Editing a nanobody against a DUF1844 domain-containing protein

The target, a DUF1844 domain-containing protein from unclassified Candidatus Bathyarchaeota: MSKPDPPGNSPQSFDLTALDLDHLLGLFINILTAKAWQYMGLRLIPGKEEAEKDLVKAAAAIDSLSVMVDKLAPRLPEEDLAGLRAILTDLQINYARQS

The starting nanobody binder, numbered sequentially rather than by an antibody scheme: QVQLQESGGGLVQPGGSLRLSCAASGFYFILFNMYWVRQAPEKGLEWVSTITAADGSTYYKDSVKGRFTVSRDNAKNTLYLQMNSLKPEDAAQYYCAKAKRINQDPFSVSDSDLYRGQGTQVTVSS

Every structure and outcome here is a computed prediction, with nothing measured in a lab.

Which way is binding predicted to move if the starting design, our first reference, acquires F32E+A54T? The binder's Phe32, in CDR1, rests against target Asp80, while Ala54, in CDR2, only grazes target Leu27, Asn30 and Ile31. Downward, most likely, so the reference stays. The variant cannot be placed reliably on the target. Glu32 might be repelled by target Asp80, but the effects of the two edits cannot be separated.

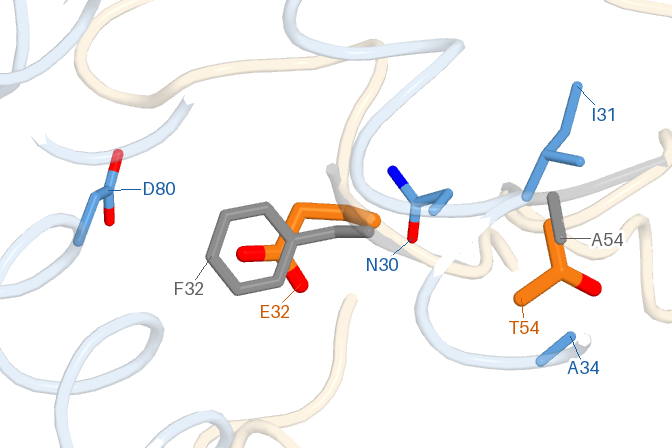
F32E+A54T overlaid on the reference pose near target Asn30, Ile31, Ala34 and Asp80, with old side chains gray, new ones orange and target residues blue. The close-ups each come from a single predicted structure, whose polar contacts are dashed; the text goes by what most predictions agree on, which may be fewer bonds.

Does Y28I+A54E leave predicted binding unchanged? The binder's Tyr28, in CDR1, lies against target Asp22, Leu72 and Leu76 and makes a backbone hydrogen bond to Asp80; Ala54 has only its glancing contacts. No, predicted binding goes up, and this variant becomes the reference. In a shifted pose, Ile28 keeps the tyrosine's packing partners and adds target His23, though the bond to Asp80 goes. Glu54 forms a salt bridge with target Arg43, and the binder's framework Asn77 gains a hydrogen bond to His23. The charge pair and the more compact hydrophobic side chain could each be helping.

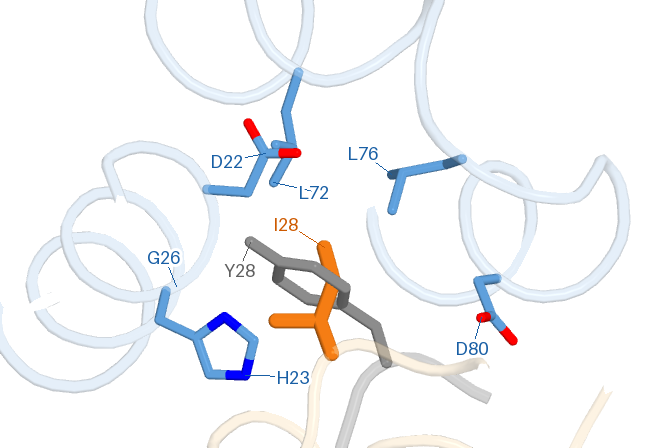
Y28I among target Asp22, His23, Leu72, Leu76 and Asp80.

Is F32S+A99G expected to weaken binding? The binder's Phe32 still touches target Asp80, while Ala99, in CDR3, has no lasting contact with the target. Yes, it is, and neither edit is kept. No dependable pose emerges. Serine removes an aromatic ring and glycine may loosen CDR3, but this pair alone cannot show which matters.

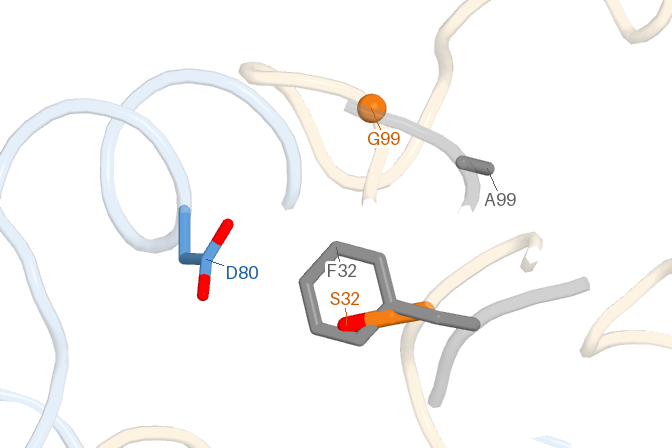
F32S+A99G, shown with target Asp80.

Suppose the reference takes on I30T: where does modelled binding go? The binder's Ile30, in CDR1, sits against target His23, Gly26 and Leu27, with a backbone hydrogen bond to target Asn30. Most likely upward, by a large margin, making this the new reference. The pose adjusts, and Thr30 hydrogen-bonds to the backbone of target His23 and Leu27 while still packing against them and keeping the Asn30 bond. Threonine is branched like isoleucine but smaller and carries a hydroxyl, which probably suits a spot so close to the target's helical backbone.

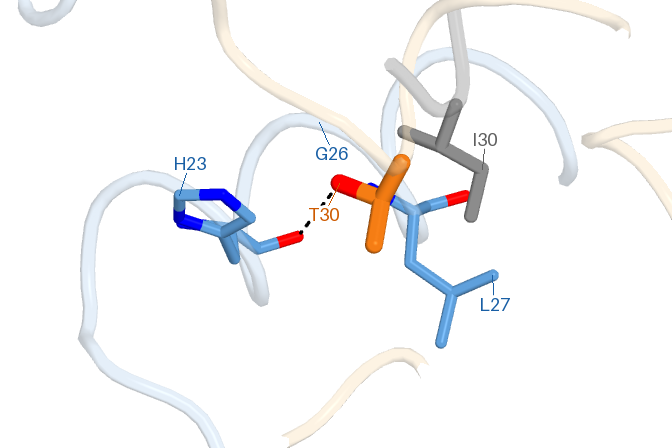
I30T beside target His23, Gly26 and Leu27.

Does computed binding hold steady under L31F? The binder's Leu31, in CDR1, nestles among target Gly26, Ile29 and Leu84 and makes a backbone hydrogen bond to Asn30. No, computed binding falls sharply, so leucine stays. Phe31 keeps the packing partners and even reaches target Leu72, but the pose moves, its Asn30 bond disappears and binder Asn77 stops packing against target His23. The ring seems to fit only by displacing the binder, so an added contact need not be a gain.

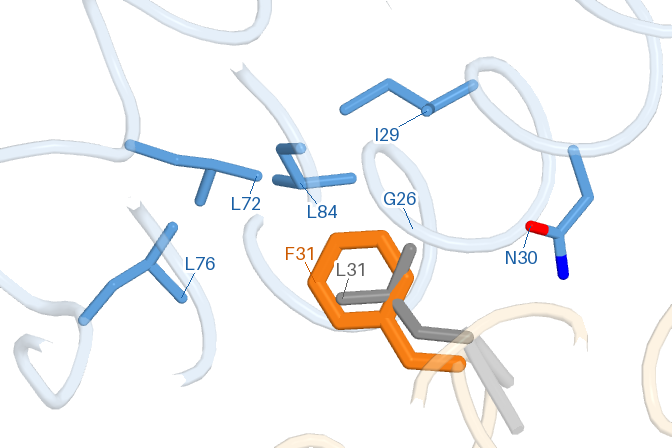
L31F among target Gly26, Ile29, Asn30, Leu72 and Leu84.

Does F32S+I102Y weaken predicted binding? The binder's Phe32 leans on target Asp80, and Ile102, in CDR3, on target Leu84 and Ile87. No, it is predicted to strengthen it, and both edits enter the reference. Ser32 makes no persistent contact. Tyr102 keeps the isoleucine's partners, adds packing against target Asp80 and Gly83, hydrogen-bonds to Asn30 and makes a backbone hydrogen bond to Asp80. As the pose shifts, binder Lys98 forms a salt bridge with Asp80, and binder Phe27 and Arg101 meet target Pro77 and Glu79, respectively. Tyrosine plausibly suits a site that is both hydrophobic and polar, although removing Phe32 may also clear the way to Asp80.

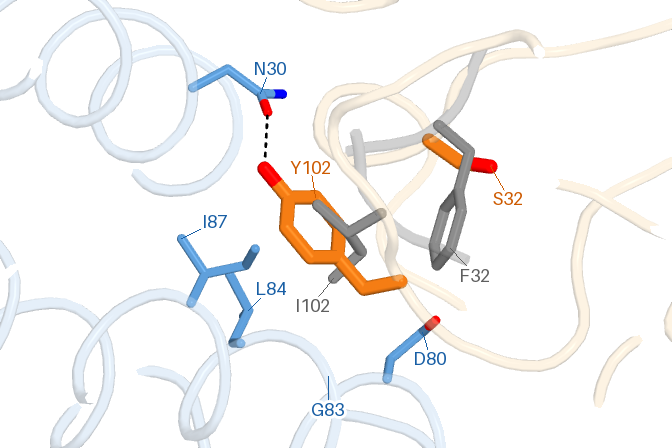
F32S+I102Y with target Asn30, Asp80, Gly83, Leu84 and Ile87.

In which direction would T30Y+E54Q be expected to send binding? The binder's Thr30 packs against target His23 and Leu27 and hydrogen-bonds to His23 and Asn30, while Glu54 pairs with target Arg43. Steeply downward, in all likelihood, and the reference stands. The variant has no trustworthy pose. Tyrosine may be too bulky so near the helix, and neutral glutamine cannot form a salt bridge; either could account for the loss.

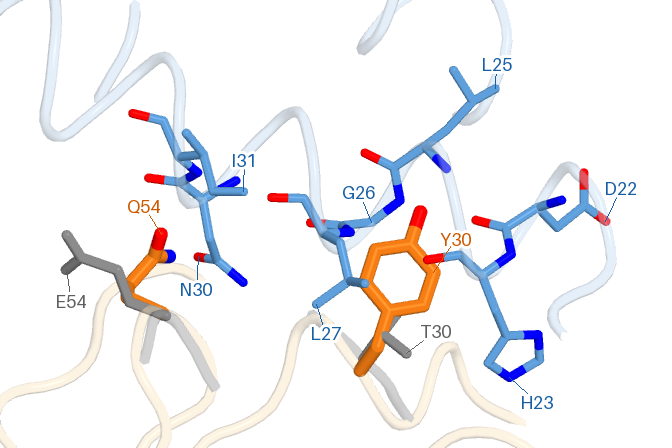
T30Y+E54Q overlaid on the reference pose near target His23, Gly26, Leu27 and Asn30.

Is modelled binding the same after I28E+R101H? The binder's Ile28 contacts target Asp22, His23, Leu72 and Leu76, and Arg101, in CDR3, lies along target Glu79, Ala82 and Gly83. No, modelled binding drops a long way, and the edits are discarded. The binder's placement is too uncertain to read contacts from. Glu28 would bring a negative charge beside leucines and an aspartate, while histidine lacks arginine's reach and most of its charge, so both are suspects.

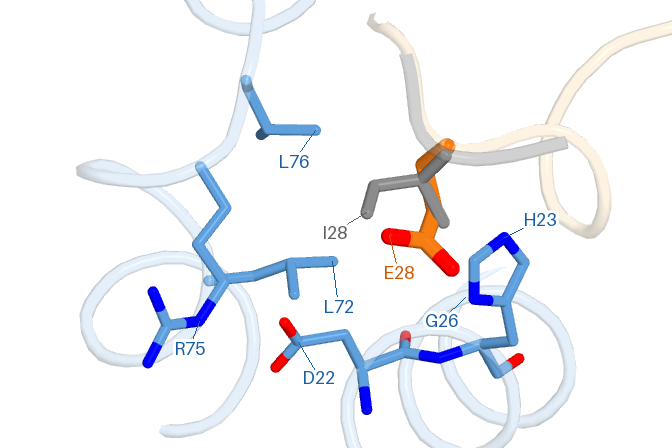
I28E overlaid on the reference pose near target Asp22, His23, Leu72, Arg75 and Leu76.

Would R101K+Y102L weaken binding in the prediction? The binder's Arg101 covers target Glu79, Ala82 and Gly83, while Tyr102 links target Asn30 to the stretch from Asp80 to Ile87. Yes, greatly, so the reference is unchanged. Lys101 finds no stable partner, and Leu102 packs only against target Asp80 and Leu84, without hydrogen bonds. In the altered pose, binder Tyr115 gains a hydrogen bond to target Glu79, but binder Leu31 loses its bond to target Asn30 and binder Gln104 leaves target Thr33. Keeping a positive charge and a hydrophobic side chain here is apparently not enough.

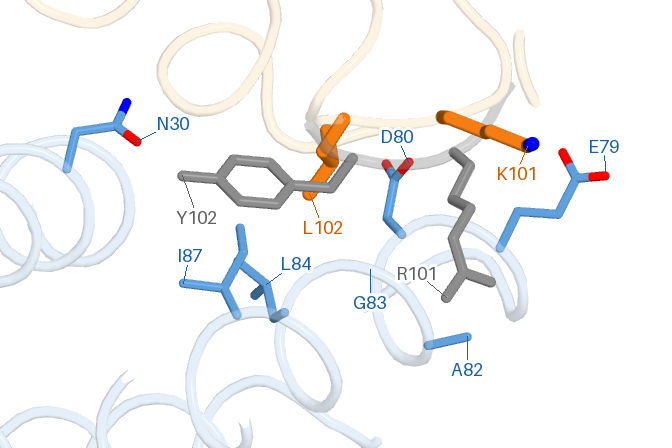
R101K+Y102L with target Asn30, Glu79, Asp80, Gly83 and Leu84.

If the reference instead acquires R101W+Y102R, which way does computed binding move? The same binder residues are replaced, Arg101 beside target Glu79 and Tyr102 bonded to target Asn30 and Asp80. Far downward, most likely, and neither edit is carried forward. Trp101 merely brushes Glu79. Arg102 still hydrogen-bonds to Asn30 but packs only against target Leu84, and again binder Leu31 loses its Asn30 bond and Gln104 its Thr33 contact. This suggests that reaching Asn30 cannot by itself replace the broad packing of the original pair.

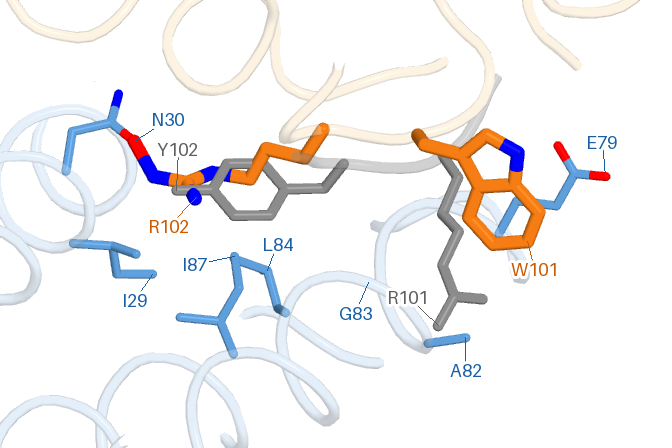
R101W+Y102R with target Asn30, Glu79, Ala82, Leu84 and Ile87.

Does T30G leave predicted binding where it is? The binder's Thr30 hydrogen-bonds to the backbone of target His23 and rests against His23 and Leu27. No, predicted binding is much weaker, and threonine is retained. No reliable pose is found, but glycine has neither a hydroxyl nor a packing surface and may make CDR1 more flexible. Small size alone does not seem to be what this position needs.

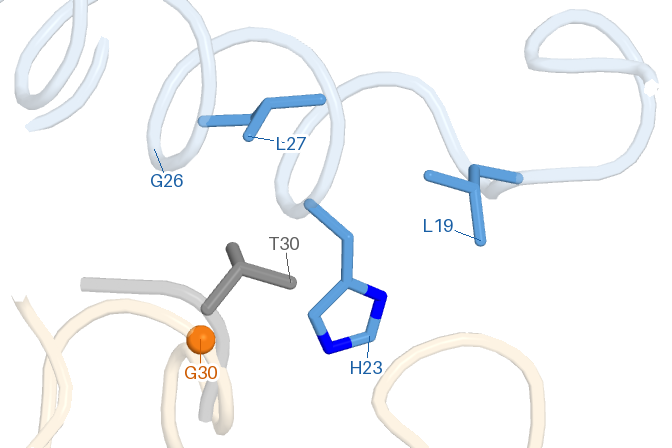
T30G beside target Leu19, His23, Gly26 and Leu27.

Does G26L+D55N reduce modelled binding? The binder's own Gly26, in CDR1, just skims target Pro77, and its Asp55, in CDR2, has no regular target partner. Yes, the modelled loss is large, and the reference stays. Leu26 still only skims Pro77, and Asn55 remains unengaged. Elsewhere, binder Arg101 loses its packing against target Glu79, which binder Tyr115 now hydrogen-bonds. These contacts do not explain so large a drop.

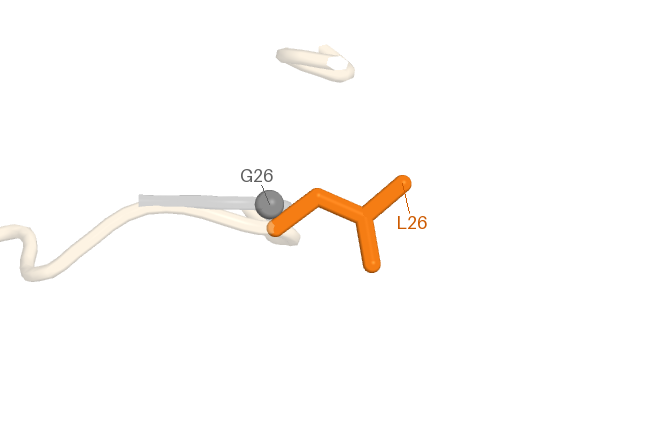
G26L on the binder, with no target residue near enough to draw.

Imagine G26I+R101S in the reference: where is binding expected to head? The binder's Gly26 lies at the fringe by target Pro77, and Arg101 runs across target Glu79, Ala82 and Gly83. Most likely a long way down, so the edits are dropped. The variant settles into no convincing pose. Serine is probably too short to replace arginine's packing, and isoleucine may disfavor a loop shape that glycine allows, but neither idea is tested alone.

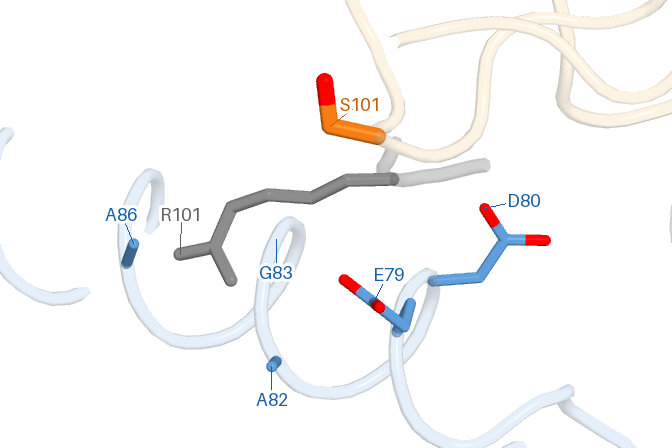
R101S overlaid on the reference pose near target Glu79, Asp80, Ala82, Gly83 and Ala86.

Is computed binding unaffected by L31V? The binder's Leu31 fills the space among target Gly26, Ile29 and Leu84. No, computed binding declines heavily, and leucine again stays. The new contacts are unknown because the pose is uncertain, but valine is shorter and branches nearer the backbone, so it may fail to fill that space. Taken with L31F, this points to a need for a particular shape as well as hydrophobicity.

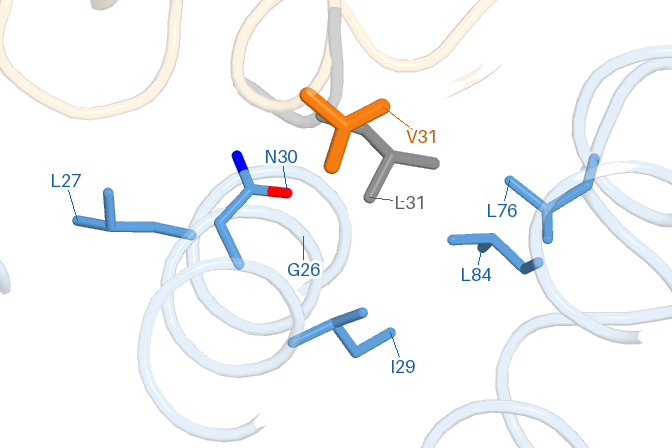
L31V among target Gly26, Ile29, Asn30 and Leu84.

Is D55G+Y102L predicted to loosen binding? The binder's Asp55 has no consistent contact, while Tyr102 bonds to target Asn30 and Asp80 and packs against Asp80, Gly83, Leu84 and Ile87. Yes, severely, and the reference holds. The pose changes, with Gly55 faintly touching target Asn9 and Leu102 reaching only Asp80 and Leu84. Binder Leu31 loses its Asn30 bond and Arg101 comes away from target Glu79 and Ala82, although binder Tyr115 bonds to Glu79. The resemblance to R101K+Y102L casts suspicion on losing the tyrosine, without isolating it.

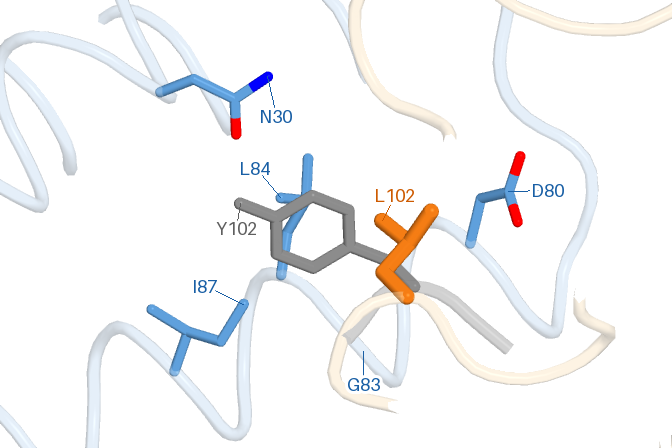
Y102L with target Asn30, Asp80, Gly83, Leu84 and Ile87.

Were the reference to gain L31I+Y102L, how would modelled binding move? The binder's Leu31 touches target Gly26, Ile29 and Leu84, Tyr102 touches target Asp80, Gly83, Leu84 and Ile87, and both bond to target Asn30. Sharply downward, most likely, so neither edit is adopted. In a shifted pose, Ile31 no longer reaches Ile29, Leu102 keeps only Asp80 and Leu84, and neither bonds to Asn30. Binder Arg101 loses its packing, while Tyr115 again bonds to target Glu79. Either edit may unseat the loops from the target's helices.

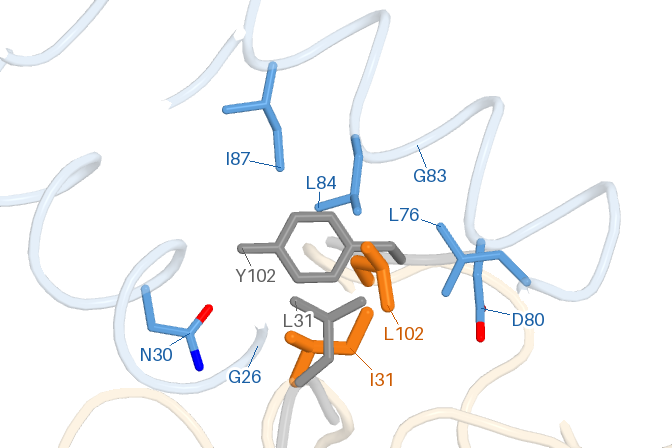
L31I+Y102L with target Gly26, Asn30, Asp80, Leu84 and Ile87.

The best design overall carries Y28I+I30T+F32S+A54E+I102Y. Its interface is modelled with confidence, and it is predicted to bind far better than the start.

Its sequence: QVQLQESGGGLVQPGGSLRLSCAASGFIFTLSNMYWVRQAPEKGLEWVSTITAEDGSTYYKDSVKGRFTVSRDNAKNTLYLQMNSLKPEDAAQYYCAKAKRYNQDPFSVSDSDLYRGQGTQVTVSS

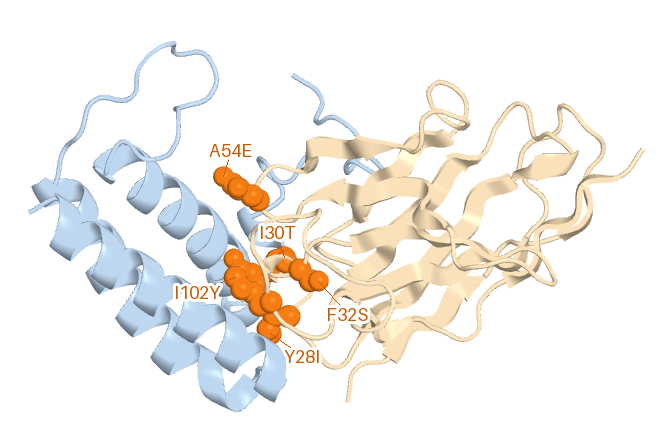
The whole final complex, with the target pale blue, the binder pale orange and side chains that differ from the start as orange spheres.

The predictions favor a binder whose CDR1 and CDR3 fit closely against the target's helices and share hydrogen bonds to target Asn30. In CDR1, that means a hydrophobic residue such as Ile28 by target Leu72 and Leu76, the small hydroxyl-bearing Thr30 against the backbone of target His23, and Leu31 among target Gly26, Ile29 and Leu84. Single edits make the evidence clearest for Thr30 and Leu31. In CDR3, the favored set is Tyr102, whose ring and hydroxyl combine packing around target Leu84 with a bond to Asn30, and the long Arg101 along target Glu79, Ala82 and Gly83. Complementary charges complete the interface, binder Lys98 with target Asp80 and binder Glu54 with target Arg43.

The predictions disfavor glycine at binder position 30 and either phenylalanine or valine at 31. With the caution due to paired edits, they also argue against a bulky ring at 30, a negative charge at 28 or 32, and replacing the binder's Gly26, Arg101 or Tyr102. A new contact appears to be a poor trade when it costs the hydrogen bonds and packing that seat these loops.